# Side-chain changes in a minibinder against a cyclic nucleotide-binding domain

The binder covers a largely helical surface of a cyclic nucleotide-binding domain-containing protein from an Acidobacteriota bacterium. A long target helix runs along one side of this site, with a shorter helical segment, strands and loops beside it. The binder, a minibinder of 63 residues, meets the surface with its first and third helices.

Target sequence: MQHTITSERLEDRCFRDILLNLVPGLPPAAASSLSCAPELRNYGIGDLIIREGEPSEGIFLLISGIAQTSISKNGLQTKQVSLHQISAPAVLGLAGTMLAQPSTVTISALKAAETAFISRAQFLQVLAQFPQAGLAFSQLIATELAHTYSHLSQLRGSPRMGSASAPAR

Starting binder sequence: SDEEIAELLHIAIQFLAFLKASGMPEEAESFKKKVKKLLKEGNVEELFQLFEDFFKKFEKELQ

Predicted structure:
């Protein structure tokens, strides 16, 4: 079923706006390209969104819900060690997709989750069309990395990471 | 602990993605080799030191 072109689809506007908020510096045209008719994937509690060791086939835009990252204990998929909870909105699978590396973690739905999936091919095509988009996603990785490392340093009782005053917003 | 190791792996992947996306493939390969070696040895403390050294090296780019 085609919609008229008089206005953007509500779902597409929602995804574009989420991307623009999550990825500072992302060009609006790149956000529109990433959010144009993405594959919707919904998950119930306990469902796997990303499985450890599987090829990184794309990124997920977590629109609603809470995701849980975990790893297998001693290679046993039935024994998982929980790591982080990720509340919507968020981007999942970014680093592995950029690296073309298998996922190092399992990501499952802790609460019922709505996602939009963007294939690696589409993601890379958008980055090729909009070089500023690549920079924006690299900056997002840097920001997330700094926050993750600061948290880990606090767990170890080492406050050395707190020199940056950049706002988390 | 298993949680600390998992956090370190997550950070390592983020470091690799950052380095590669920032046009530093030689640094990414060097970092990757060091991480692989330390993980194989089970040397968690050296892995923490590696990450701290990398953060100091790239501090201005992470600000």
């Amino acid at each position: 079923m085609q919609h008229t072109i008089t206005s953007e689809r509500l779902e597409d506007r929602c995804f574009r706006d989420i991307l623009l908020n999550l990825v500072p510096g992302l060009p609006p045209a790149a956000a529109s390209s990433l959010s144009c008719a993405p594959e919707l994937r919904n998950y119930g509690i306990g469902d796997l969104i990303i499985r450890e060791g599987e090829p990184s086939e794309g990124i997920f835009l977590l629109i609603s819900g809470i995701a849980q990252t975990s790893i297998s204990k001693n290679g046993l998929q039935t024994k998982q060690v929980s790591l982080h909870q990720i509340s919507a909105p968020a981007v999942l699978g970014l680093a592995g997709t950029m690296l073309a590396q298998p996922s190092t973690v399992t990501i499952s739905a802790l609460k019922a989750a709505e996602t939009a999936f963007i294939s690696r091919a589409q993601f890379l095509q958008v980055l090729a069309q909009f070089p500023q988009a690549g920079l924006a996603f690299s900056q997002l990785i840097a920001t997330e990395l700094a926050h993750t490392y600061s948290h880990l340093s606090q767990l170890r009782g080492s406050p050395r990471m707190g020199s940056a005053s950049a706002p988390a917003r | 602990s298993d949680e600390e190791i998992a956090e370190l792996l997550h950070i390592a992947i983020q470091f690799l993605a950052f380095l590669k996306a920032s046009g530093m493939p030689e640094e990414a390969e060097s970092f990757k080799k060091k991480v692989k070696k330390l993980l194989k040895e089970g040397n968690v403390e050296e892995l923490f030191q590696l990450f701290e050294d990398f953060f100091k090296k790239f501090e201005k780019e992470l600000q």

The structures discussed here are models, and every effect on binding is a prediction drawn from them. Each design adds one mutation to the running best, which is initially the starting sequence, and is compared with it.

## Design 1: A21L

A21L is expected to enhance affinity and becomes the running best. In the binder's first helix, A21 touches target M98 and S138. Leucine keeps both contacts and extends to target F137 and I141, while binder A17 loses its contact with target L99. The likely benefit is that the longer side chain fills a hydrophobic recess that alanine leaves open.

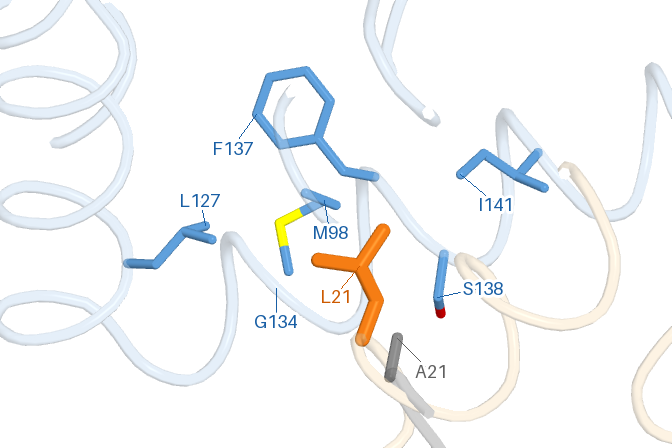
A21L among target M98, L127, G134, F137, S138 and I141, with the old side chain gray, the new one orange and target residues blue. The close-ups each come from a single predicted structure, whose polar contacts are dashed; the description keeps to bonds found in a majority of the models.

## Design 2: S22T

With S22T, predicted affinity is essentially unchanged, and serine stays. Both side chains only graze target S138, so the extra methyl group apparently has little to bury. Contacts appear elsewhere, from binder E3 to target V81 and L83 and from binder A17 to target L99, without a net benefit.

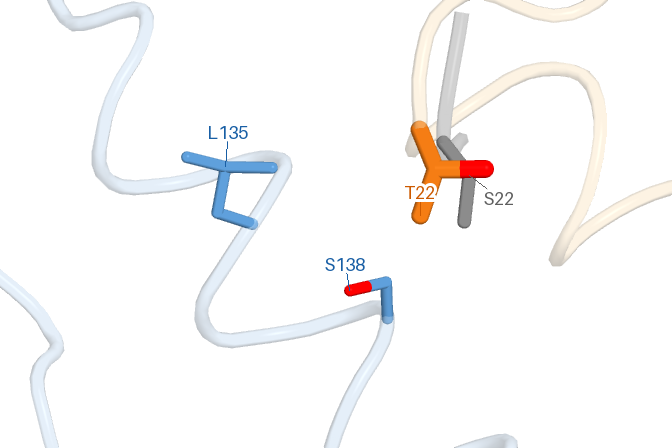
S22T beside target L135 and S138.

## Design 3: Q14F

Q14F underperforms in silico by a wide margin and is discarded. Glutamine at this first-helix position lies against target L145. The phenylalanine variant yields no reliable bound arrangement, so its contacts cannot be described. A rigid aromatic ring may be too bulky here, and it also removes the amide's capacity for hydrogen bonding.

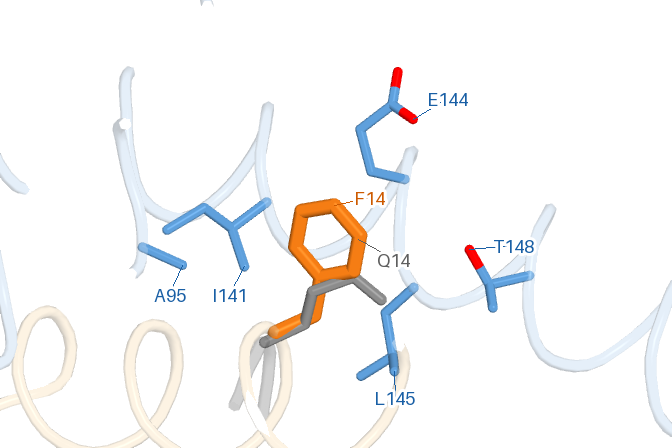
Q14F with target A95, I141, E144, L145 and T148.

## Design 4: L21V

L21V is expected to reduce affinity, so leucine is retained. Valine touches target M98 and S138, as alanine did, but falls short of F137 and I141. Binder A17 regains target L99, while the third helix loses the hydrogen bond from binder E52 to target Y149 and the contact of binder F55 with target L145. The alanine, valine and leucine variants together suggest that position 21 needs reach as well as hydrophobicity.

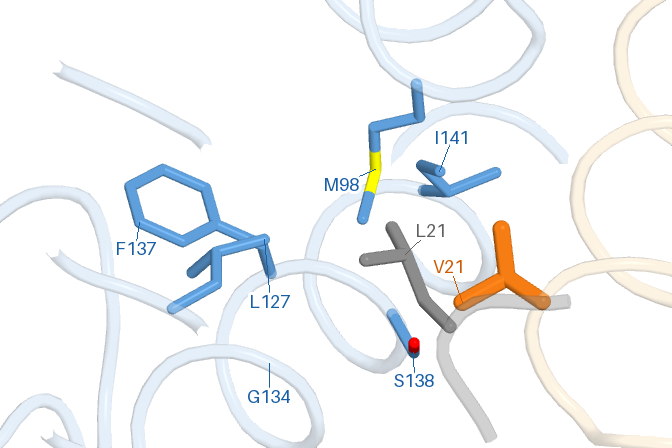
L21V with target M98, L127, G134, F137, S138 and I141.

## Design 5: A17S

A17S is expected to reduce affinity sharply and is not kept. Binder A17 rests its methyl group on target A95, and with serine the complex can no longer be modeled with confidence. The size difference is small, so the probable cost is a hydroxyl group placed in nonpolar surroundings, perhaps compounded by serine's weaker preference for a helix.

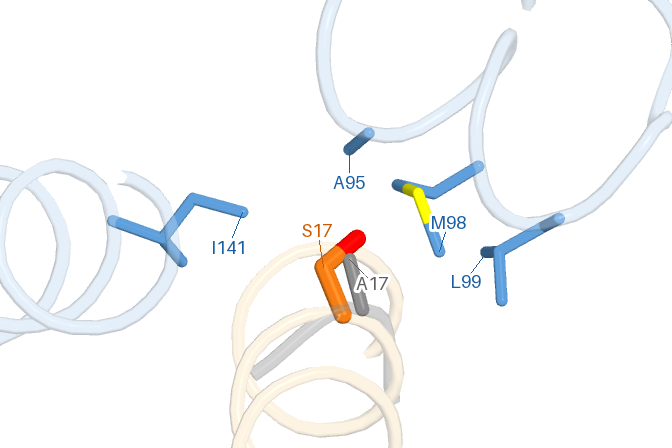
A17S laid onto the earlier design's pose, with target A95, M98, L99 and I141.

## Design 6: L8R

L8R performs on a par with the running best in silico, and leucine remains. Binder L8 lies on target L152, whereas arginine loses that contact and brings its positive charge close to target R156. Elsewhere, binder L9 and H10 engage target T104, and H10 also meets V105, while binder D2, A6 and E7 release target K73, L83 and H84, respectively. These gains may offset the losses and the repulsion, although the contacts do not establish this.

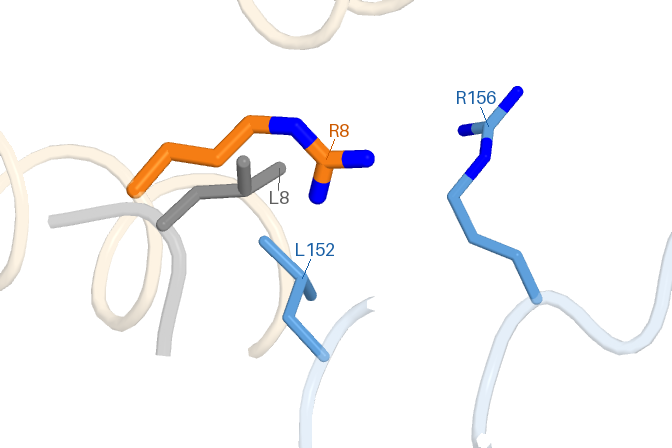
L8R near target L152 and R156.

## Design 7: A17M

A17M falls far below the running best in silico and is set aside. The compact contact of binder A17 with target A95 gives way to a complex with no dependable pose. Methionine is nonpolar, but it is probably too long for a place where the first helix approaches the target so closely. Read alongside serine, this points to a need for a side chain that is both small and nonpolar.

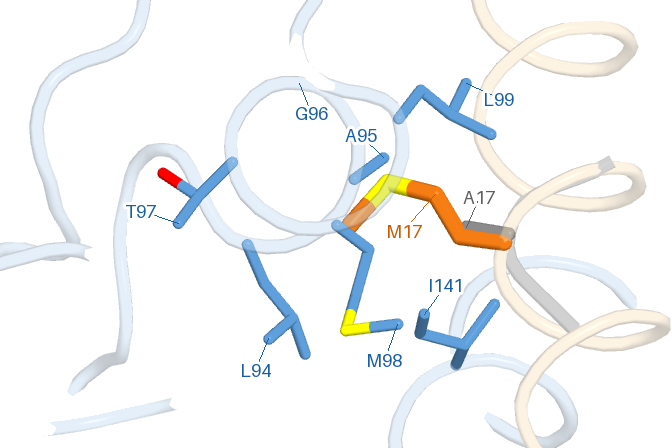
A17M laid onto the earlier design's pose, with target L94, A95, G96, T97, M98, L99 and I141.

## Design 8: E7V

The E7V design outperforms the running best in silico and replaces it. Binder E7 hydrogen-bonds to target H84 and touches L152, and valine keeps only the L152 contact. A nonpolar group may suit that leucine better than a carboxylate, which is costly to strip of water.

The surrounding interface also shifts. Binder H10 gains a hydrogen bond to target T104 and contact with V105, and binder E3 meets target V81. The salt bridge from binder D2 to target K73 disappears, as do the contacts of binder A6 with target L83 and binder F55 with target L145. The gain therefore need not be purely local.

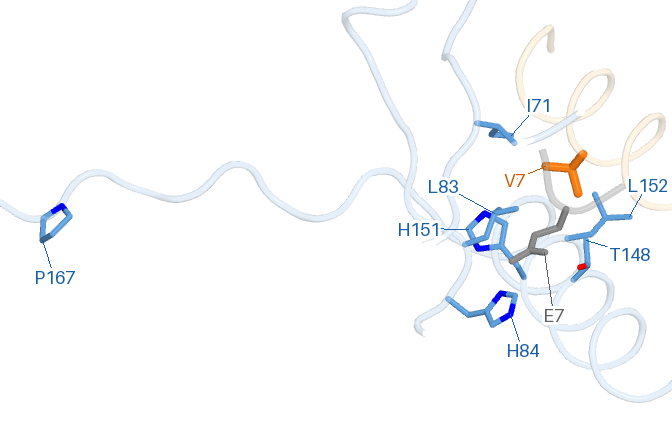
E7V with target I71, L83, H84, T148, H151, L152 and P167.

## Design 9: L9K

L9K leaves expected affinity about where it was and is not adopted. Binder L9 only brushes target T104, and lysine makes no persistent contact with the target. This first-helix position seems exposed enough to accept a charge.

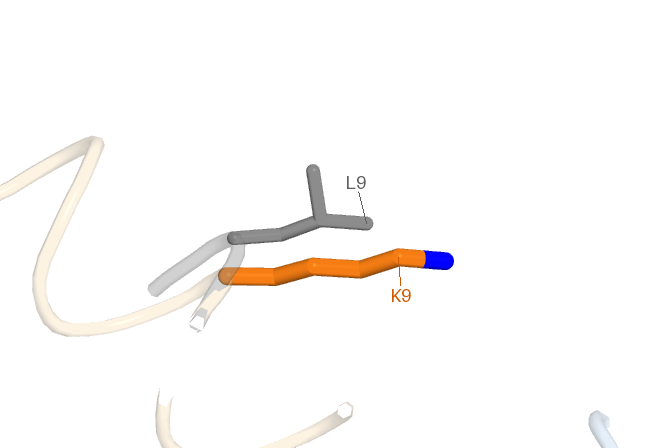
L9K, with no target residue close enough to be drawn.

## Design 10: F58Y

No appreciable change in predicted affinity follows from F58Y, so phenylalanine stays. Neither ring at this third-helix position engages the target consistently, which presumably leaves the added hydroxyl with no partner across the interface.

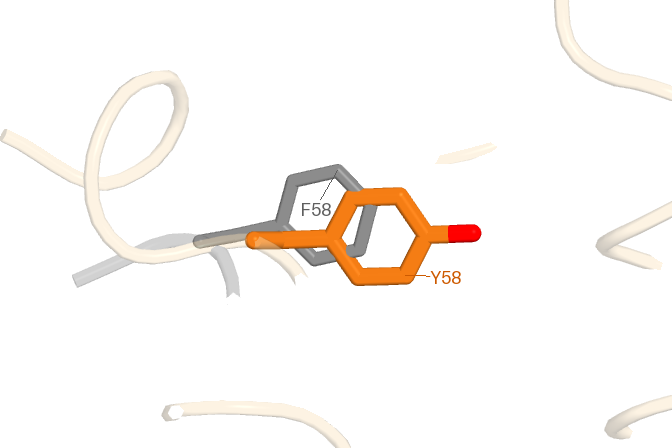
F58Y, with no target residue near enough to appear.

## Design 11: K20R

K20R roughly matches the running best in silico and is not carried forward. Binder K20 leans on target L99, whereas arginine leans on neighboring M98, and binder F48 picks up target Y149. Both basic side chains have an aliphatic stem that can cover a hydrophobic residue, so the exchange appears to be an even trade.

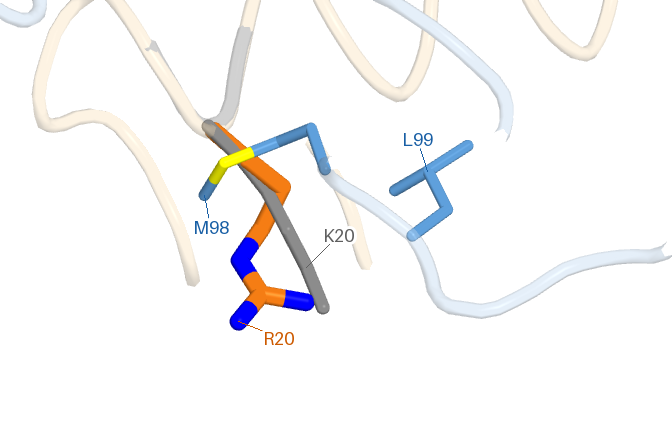
K20R beside target M98 and L99.

## Design 12: F15L

F15L is expected to enhance affinity, and the running best now includes it. In the first helix, phenylalanine and leucine both touch target L145. The new contacts lie elsewhere: binder E3 hydrogen-bonds to target H151, binder K20 meets target M98, and binder F48 meets target Y149. The smaller side chain may let the binder settle more favorably, an inference that the unchanged local contact cannot confirm.

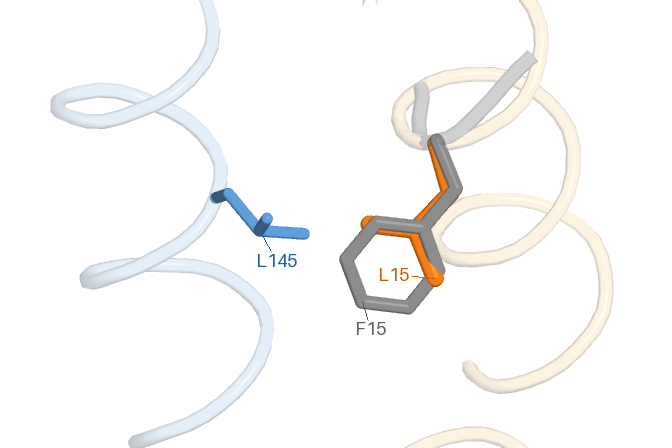
F15L next to target L145.

## Design 13: I11H

A large reduction in affinity is expected from I11H, which is rejected. Binder I11 sits against the long target helix, touching L145, T148, Y149 and L152, and histidine retains only T148. Near the binder's N terminus, D2 loses target N74, and E3 loses target L155 and its hydrogen bond to H151. New contacts from binder F18 to target A142 and L145 do not compensate. A flat, polar ring seems a poor substitute for a branched hydrocarbon on this mostly hydrophobic patch.

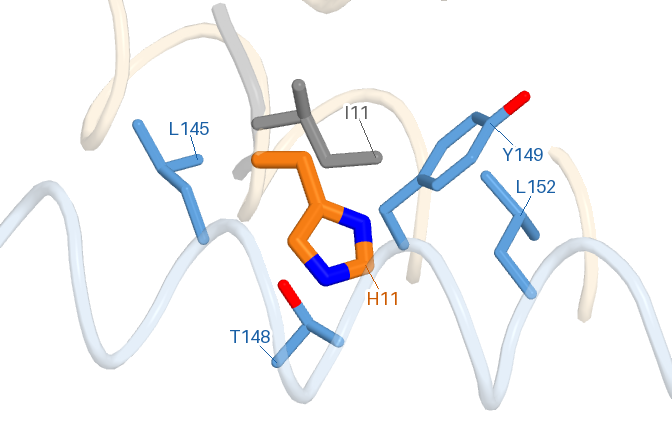
I11H with target L145, T148, Y149 and L152.

## Design 14: A6G

A6G is about neutral in silico, and alanine is kept. In the running best, binder A6 makes only glancing contact with target I71 and S72, and glycine still skims I71. The methyl group apparently contributes little at this edge of the site.

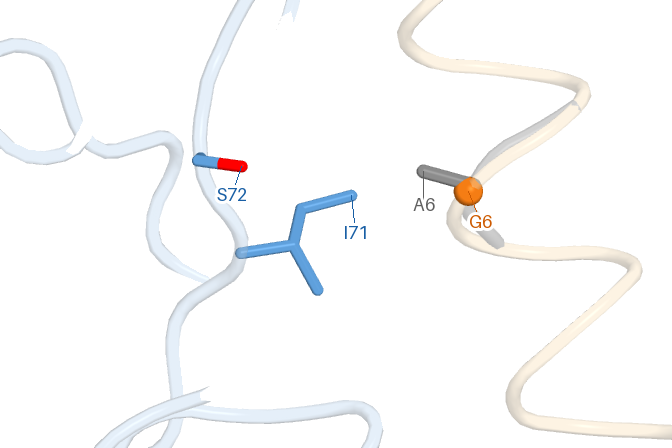
A6G beside target I71 and S72.

## Design 15: A6Y

Predicted affinity stays roughly level with A6Y, and the running best is unchanged. Where alanine merely skims the surface, tyrosine lies against target I71, S72, N74 and G75 and hydrogen-bonds to the G75 backbone. Binder E3 adds packing and a backbone hydrogen bond with target K73, and binder H10 reaches target I71. The contacts do not explain why this brings no gain, though interactions with an exposed loop may barely repay the cost of displacing water and restricting motion.

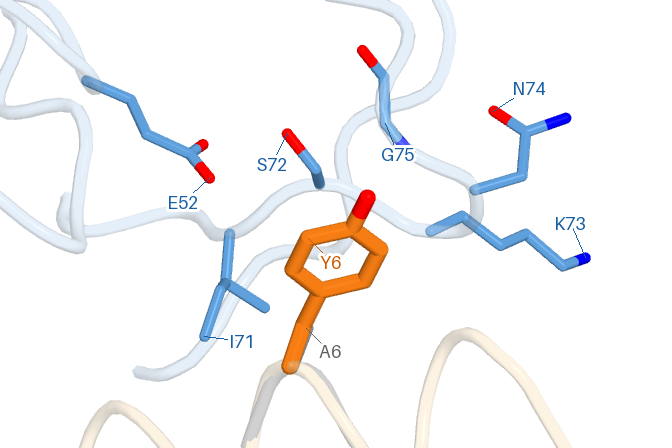
A6Y with target E52, I71, S72, K73, N74 and G75.

## Design 16: Q14A

The Q14A design underperforms severely in silico, so glutamine is preserved. In the running best, binder Q14 touches target L145 and hydrogen-bonds to T148. Alanine keeps the L145 contact but cannot form that bond, and a new hydrogen bond from binder H10 to target E144 does not make up the deficit. Since both a larger and a smaller nonpolar residue fare badly, glutamine's combination of length and a polar tip is probably what fits.

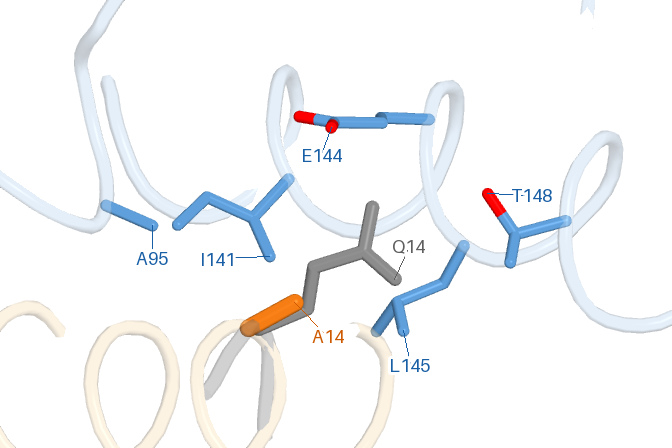
Q14A with target A95, I141, E144, L145 and T148.

## Design 17: F48I

F48I outperforms the running best in silico and is carried forward. From the third helix, binder F48 touches target Y149, L152 and R156, whereas isoleucine touches only R156. The reduced contact does not itself account for the improvement. One possibility is that the ring crowds this part of the interface and a smaller hydrophobic side chain relieves the strain.

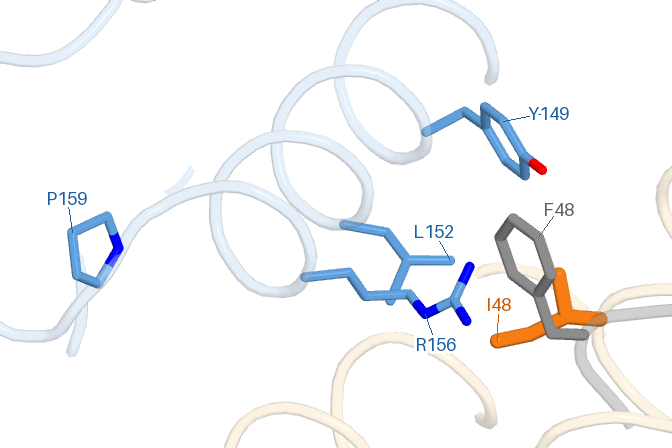
F48I with target Y149, L152, R156 and P159.

## The resulting binder

The best design overall combines A21L, E7V, F15L and F48I. It outperforms the starting sequence in silico by a large margin, and its interface is predicted with confidence.

Final binder sequence: SDEEIAVLLHIAIQLLAFLKLSGMPEEAESFKKKVKKLLKEGNVEELIQLFEDFFKKFEKELQ

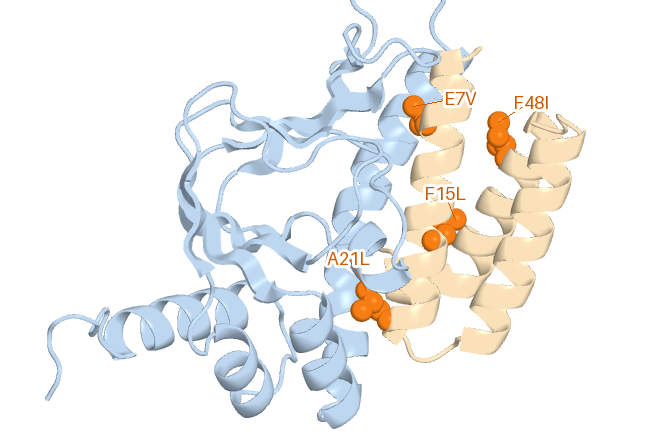
The final complex, with the target pale blue, the binder pale orange and the side chains that differ from the start as orange spheres.

## What the target asks of a binder

The predictions favor an interface carried mainly by the first helix, at binder positions 11, 14, 17 and 21. Position 11 suits a branched hydrophobic residue, isoleucine, against target L145, T148, Y149 and L152. Position 14 suits glutamine, which packs against target L145 while hydrogen-bonding to T148. Position 17 calls for alanine beside target A95 and L99. Position 21 benefits from leucine's reach into the recess around target M98, F137 and I141, which in the final model also includes L94 and F123.

Around these, the models prefer moderately sized aliphatic residues: valine at binder position 7 against target L152, leucine at 15 against target L145, and isoleucine at 48 beside target R156. The final model also has salt bridges from binder E4 and E45 to target R156, a hydrogen bond from binder E52 to target Y149, and binder F55 and L62 against the long helix, although no mutation tests these residues directly. Binder positions 6, 8, 9, 20, 22 and 58 tolerate the substitutions tried without a predicted gain.

The predictions argue against histidine at binder position 11, replacing the amide at 14 with a nonpolar group, adding polarity or bulk at 17, and shortening the side chain at 21. They favor a close match of size and polarity along the first helix over additional contacts at the rim of the site.